Engineer: A tyrosine in a loop is the only aromatic residue at this site on phosphate propanoyltransferase, from a Bacillota bacterium. We start with an 87-residue minibinder.

Target: MKVKIGVSNRHVHLSESDFKKLFNSDKTLEVVKELTQPGEFASNLKVTLKTGKSVIENVRVLGPLRSYTQVEISKTDAYKLGLNPPVRESGDVLNSEDITIIGDNEVTIPSCCILASRHIHATNEDIKKYNLDPTKKYSVRVLGEKGGIFDNVSVKVSDKYYFEMHIDTDDANAHLLENGSEGFIINE

Starting binder: MLLERLEAYDRRSARRVIRRLRRLARRYARLYRRTGDRRYLRAARRLRRAAYRVREYGLGDDLAVLILRDSGGDLYVNVQIYDYSGQ

A model of the two together, with the target as the first chain:
């Protein structure tokens, strides 16, 4: 069964509290581009990620604001920054890496930096249609000259989602994938 | 092997990426004319296609273009226009 693949670069989600710390009161999150997932957008704002080892500039802040702050980077980014973030699902930031974020102001935010797990967004209708179990991890085959199989693909469920698998830039580069590539879910 | 990574995050940087891709395509086209090696023809075409994709679909987006060479000496160009998951 076929699923479209979205490639996610490093990015930041901010809580309202952290947004107000990072940006002066004249700043608001404005939509630059709506994302494939309904209600999600790339904002006008970018930040710099900073550690004692190095910086990564021009990191997009996504909207809308959330109840938590989450910094998602690739393992390649983590090496550059000297971090060892755990692989986590969204919102699972406890005991993850701290990082300094620079907007208008510089703020060190504890326990916010993760490597994103591979996941499929699905509605309840998608779950029924494809006979998926959101408590299981799946394998997804990708084709092409450097094709392969991704294991440990979780399923996230909301009736607001668009059916799509998301991977980070390391996964995409390893298999020469791009946004809009197709994967094939291997269902037992 | 990765030869070059080009990044863009606004219209100006995307135009720089397009110019670089077009310049490289012209270089490989000249190499093809000089040598007859069809790997250079394929490289030139892939670079032109990548420049077209960035121009048509990527001017307002965060993106990267990866230029790779495989073990057989063929050039591959991967255009990644990001669609952040919002995870």
């Amino acid at each position: 069964m076929k699923v479209k693949i979205g490639v996610s670069n490093r990015h930041v989600h901010l809580s309202e509290s952290d947004f107000k710390k990072l940006f002066n009161s004249d700043k608001t999150l404005e939509v630059v581009k709506e994302l494939t997932q309904p209600g999600e957008f790339a904002s006008n704002l970018k930040v710099t990620l900073k550690t004692g080892k190095s910086v990564i500039e021009n990191v997009r802040v996504l909207g809308p604001l959330r109840s938590y702050t989450q910094v998602e980077i690739s393992k390649t980014d983590a090496y550059k920054l000297g971090l060892n973030p755990p692989v986590r699902e969204s919102g699972d930031v406890l005991n993850s890496e701290d990082i300094t974020i620079i907007g208008d102001n510089e703020v060190t935010i504890p326990s916010c930096c993760i490597l994103a797990s591979r996941h499929i967004h699905a509605t309840n209708e998608d779950i029924k249609k494809y006979n998926l179990d959101p408590t299981k991890k799946y394998s997804v085959r990708v084709l092409g000259e450097k094709g392969g199989i991704f294991d440990n693909v979780s399923v996230k469920v909301s009736d607001k989602y668009y059916f799509e698998m998301h991977i980070d830039t390391d996964d995409a580069n390893a298999h020469l994938l791009e946004n809009g590539s197709e994967g094939f879910i291997i269902n037992e | 092997m990765l030869l070059e990574r080009l990044e863009a995050y606004d219209r100006r940087s995307a135009r720089r990426v397009i110019r670089r891709l077009r310049r490289l395509a012209r270089r490989y086209a000249r190499l093809y004319r000089r040598t007859g090696d069809r790997r250079y023809l394929r490289a030139a075409r892939r670079l032109r296609r990548a420049a077209y994709r960035v121009r048509e679909y990527g001017l307002g987006d965060d993106l990267a273009v990866l230029i790779l060479r495989d073990s057989g000496g063929d050039l591959y160009v991967n255009v990644q226009i990001y669609d952040y998951s919002g995870q």

Analyst: Every structure and binding effect here is a model's prediction, not an experimental finding. The starting binder has no reliable pose, so its contacts are unknown.

Engineer: The first trial changes two binder loop residues, Y9->T + S85->G. What happens?

Analyst: Predicted binding is about the same. The pose stays uncertain, and the starting design remains the incumbent.

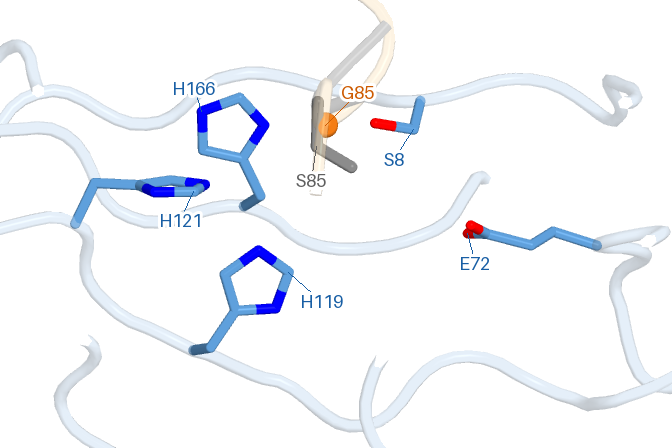
S85->G near target S8, H119 and H166, with the old side chain gray, the new one orange and the target's residues blue. Here and below, any dashes link polar atoms that lie close in one sampled model; the description keeps to bonds found in a majority of the models.

Engineer: And R5->Y + S85->L, in the first strand and a loop?

Analyst: It ranks about level, so neither is kept. Binder L85 rests against target G6, S8 and H166 without evident benefit, while Y5 finds no consistent partner.

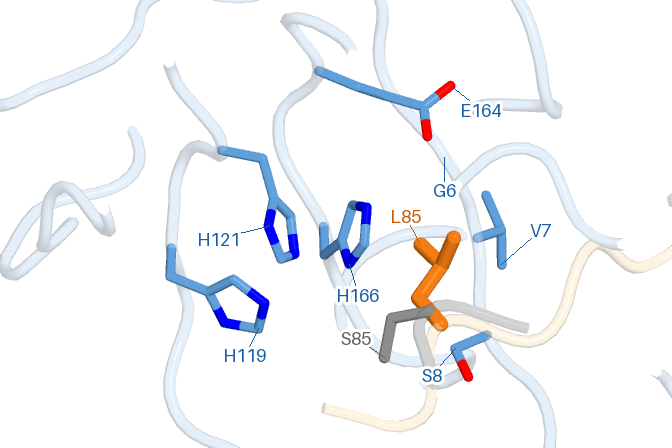
S85->L near target G6, S8 and H166.

Engineer: What about D62->S + Y76->M + Y82->I, which removes a charge and two rings?

Analyst: That is predicted to weaken binding. With no dependable pose, the contacts cannot explain why.

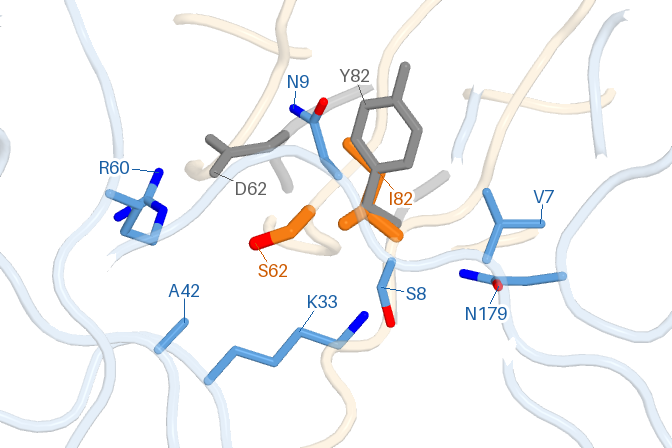
Y82->I and D62->S near target V7, N9, K33 and R60.

Engineer: Y9->D + Y82->V replaces two loop tyrosines with smaller residues.

Analyst: This pair ranks worse, and its placement is unresolved.

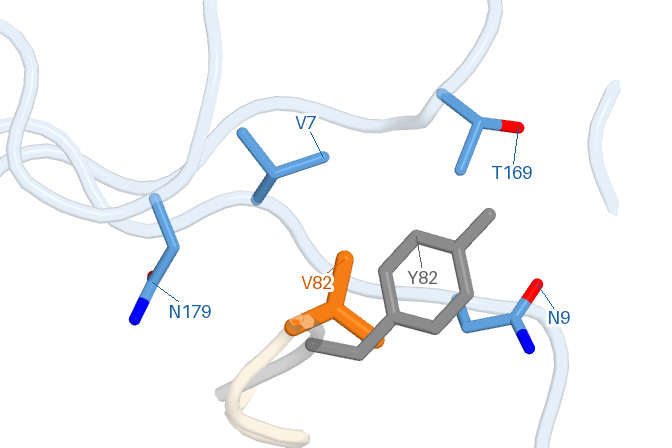
Y82->V near target V7, N9 and T169.

Engineer: Suppose we introduce amides with Y9->Q + I81->N, the latter in the third strand?

Analyst: Predicted binding hardly moves, and no clear pose emerges. The incumbent stays.

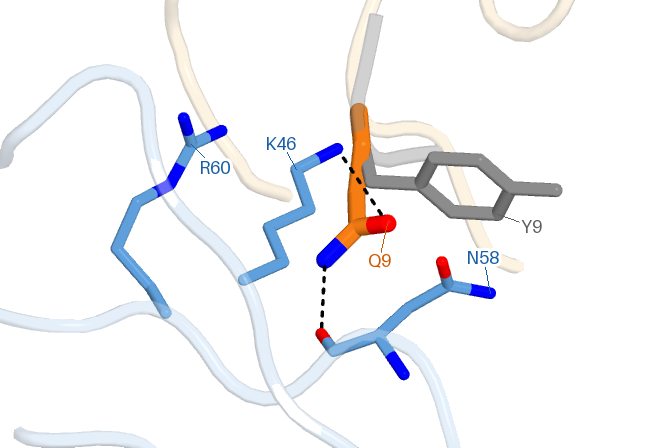
Y9->Q near target K46, N58 and R60.

Engineer: R53->D + L66->E + Y82->N puts acids in the second helix and second strand, and an amide in a loop.

Analyst: It is expected to reduce affinity, again without a trustworthy pose. Every trial removing the ring at binder position 82 has ranked worse, though always alongside other mutations.

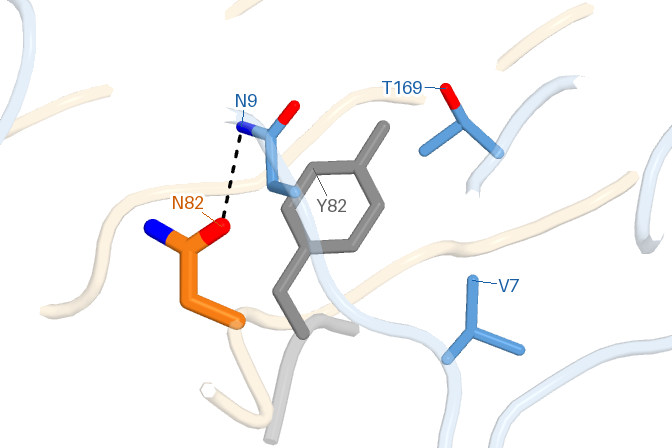
Y82->N near target V7, N9 and T169.

Engineer: How about D61->E + Q80->N + Y82->F? That lengthens a loop acid, shortens a strand amide and removes a hydroxyl.

Analyst: Predicted binding is stronger, and this becomes the incumbent. Binder E61 forms a salt bridge with target K33. Binder N80 lies against target V7 and E178 and hydrogen-bonds to the N179 backbone. Binder F82 nestles against target V7, S8, N9 and T169, with a backbone hydrogen bond to K33. A nonpolar ring may suit the valine and threonine methyl groups, but the three mutations share the credit.

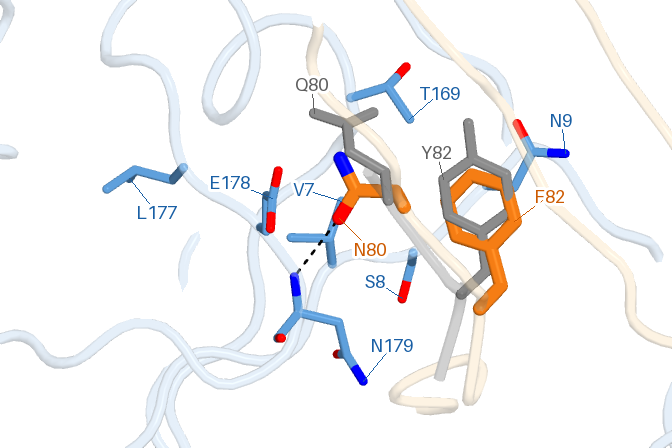
Y82->F and Q80->N near target V7, N9, T169, E178 and N179.

Engineer: Next is E7->W + Y84->L. Binder E7, in the first strand, pairs with target R10, and loop residue Y84 contacts target N9, H11, L35 and L62.

Analyst: This is predicted to bind far worse. The pose becomes unreliable. Tryptophan cannot keep the salt bridge, and leucine covers less surface than tyrosine, so either could be responsible.

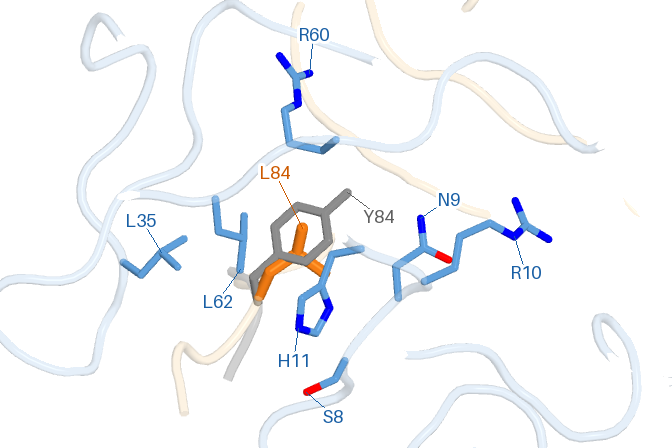
Y84->L near target N9, H11, L35 and L62.

Engineer: And I81->V + F82->Y + D83->S? Binder I81 grazes target N179, F82 sits by target V7 and T169, and D83 touches target L35 and hydrogen-bonds to T36.

Analyst: Predicted binding is much weaker, with no settled pose. The restored hydroxyl may fit poorly, or serine may fail to reach target T36. This trial cannot separate them.

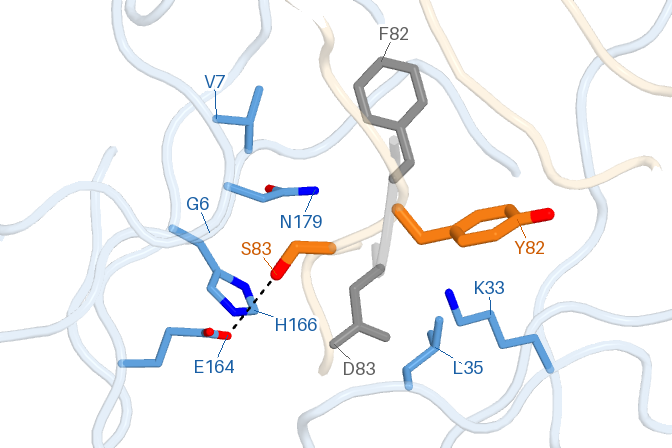
D83->S and F82->Y near target V7, K33 and L35.

Engineer: D70->K + V79->Y alters two strands. Binder D70 just brushes target K146, while V79 makes a backbone hydrogen bond to target E178.

Analyst: It ranks far worse. No convincing pose remains. Lysine beside target K146 could be repelled, and the bulky tyrosine might disturb the strand.

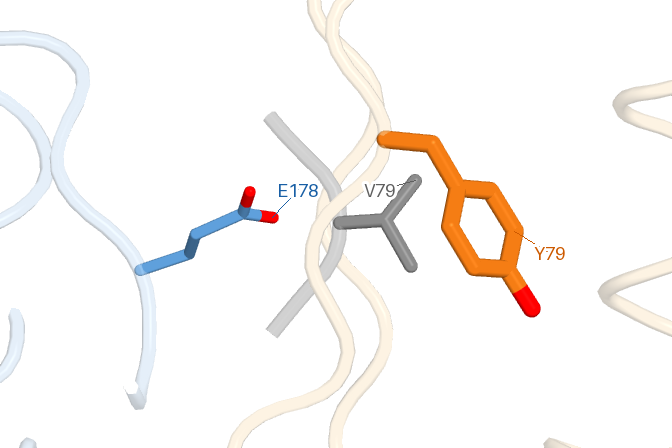
V79->Y near target E178.

Engineer: What of R53->N + S85->L? Binder R53 forms a salt bridge with target E178, and S85 makes backbone hydrogen bonds to target S8 and H166.

Analyst: The pair is expected to reduce affinity, and the pose turns uncertain. Losing the charge pair is a plausible cause. Leucine at 85 appeared in a neutral trial earlier, though on a different background.

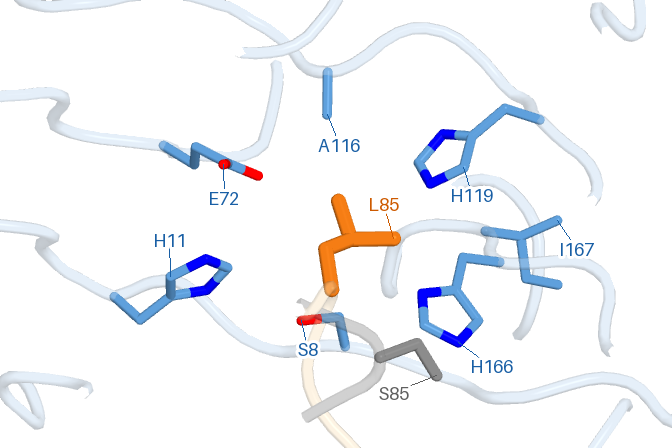
S85->L near target S8, H11 and H166.

Engineer: Now Y9->T + A64->Q. Binder Y9 leans on target K46 and N58 and hydrogen-bonds to N58 and, through its backbone, R60. Binder A64, in the second strand, has no regular contact.

Analyst: This is predicted to strengthen binding, and both are carried forward. Binder T9 hydrogen-bonds to target K46 and keeps the R60 bond, while Q64 reaches target N173, amide to amide. Binder D10 gains a salt bridge with target K46 and E61 packs against K33, although binder D83 now lies near the like-charged target E164. Glutamine's reach may help, but neither mutation is tested alone.

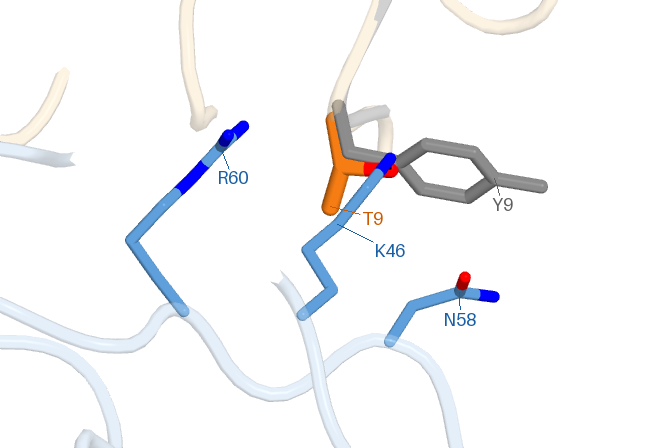
Y9->T near target K46, N58 and R60.

Engineer: What does L66->A + G86->S do? Binder L66 rests on target N173, and loop residue G86 only skims target H11, H13, E40 and R66.

Analyst: It is expected to enhance affinity greatly, making it the incumbent. Binder A66 still touches target N173, and S86 makes a backbone hydrogen bond to target T36. Binder R5 gains packing on target T76 and a salt bridge with D77, and Q64 settles against target T169. Binder T9 loses its R60 bond, D10 its K46 bridge, and E61 its packing on K33. Perhaps the smaller alanine lets the binder reseat while serine steadies its tail.

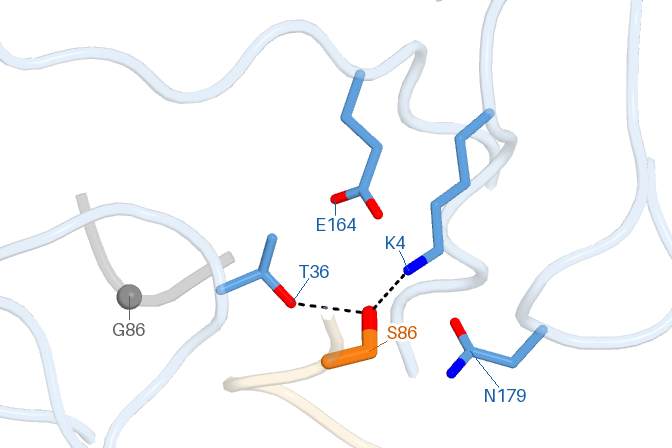
G86->S near target K4, T36, E164 and N179, with the old binder laid onto the new pose.

Engineer: Consider D62->N + D70->R + N80->Y. Binder D62 and D70 form salt bridges with target R60 and K146. Binder N80 contacts target V7 and E178 and hydrogen-bonds to the L177 and N179 backbone.

Analyst: That is predicted to bind much worse. The pose is no longer credible, probably because one acid is neutralized, another becomes positive beside a lysine, and a ring replaces a snug amide.

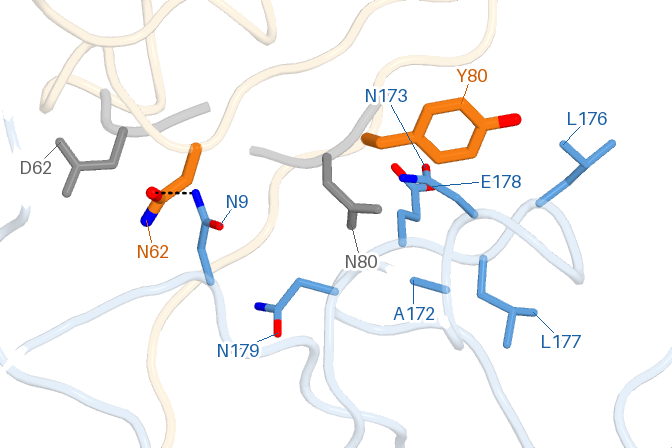
N80->Y and D62->N near target L177, E178 and N179.

Engineer: And Y76->L + Y84->M? Binder Y76, in the third strand, hydrogen-bonds to target E145 and lies against E145, K146 and L176. Binder Y84 contacts target L35 and A42, with a backbone bond to T36.

Analyst: Predicted binding is essentially unchanged, so the incumbent stays. Binder L76 keeps only target L176, while M84 touches target L35, A42 and R60. Binder T9 regains its R60 bond, F82 packs against target S8, and D83 hydrogen-bonds to target T36. These gains may offset the losses.

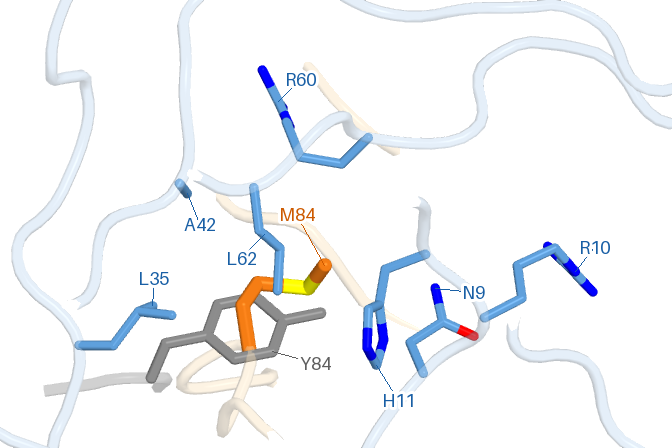
Y84->M near target L35, A42 and R60.

Engineer: Which design is best overall?

Analyst: The one carrying Y9->T + D61->E + A64->Q + L66->A + Q80->N + Y82->F + G86->S. It ranks far better than the start, with a confidently predicted interface.

Final binder: MLLERLEATDRRSARRVIRRLRRLARRYARLYRRTGDRRYLRAARRLRRAAYRVREYGLGEDLQVAILRDSGGDLYVNVNIFDYSSQ

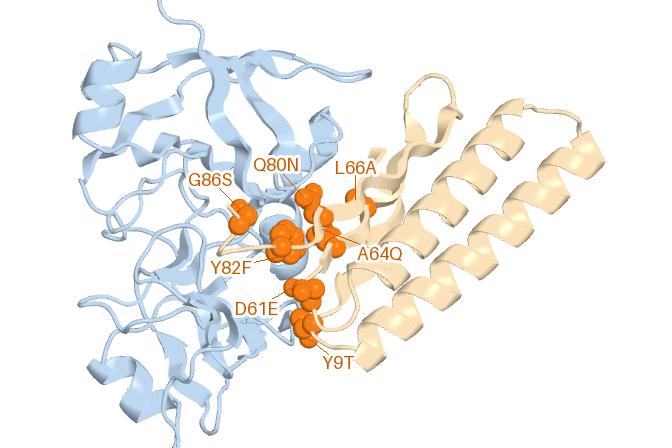
The whole final complex, with the target pale blue, the binder pale orange and side chains that differ from the start as orange spheres.

Engineer: So what does this target want from a binder?

Analyst: The predictions favor complementary charges: binder acids at 7, 61, 62 and 70 facing target R10, K33, R60 and K146, and arginines at 5 and 53 facing target D77 and E178. They favor binder amides at 64 and 78 for target N173, a small residue at 66 beside them, and asparagine at 80 for the target backbone at L177 and N179.

For packing, they favor phenylalanine at binder 82 against target V7, N9 and T169. Tyrosines at 76 and 84 cover target L176 and L35, with leucine and methionine tolerated there as a pair. Binder T9 bonds to target K46, and the backbone from 84 to 86 holds target E34 and T36.

Since the mutations all come in groups, individual preferences are inferences. Still, the predictions argue against neutralizing or reversing the paired charges, putting bulky rings at binder 79 or 80, and giving up the ring at 82.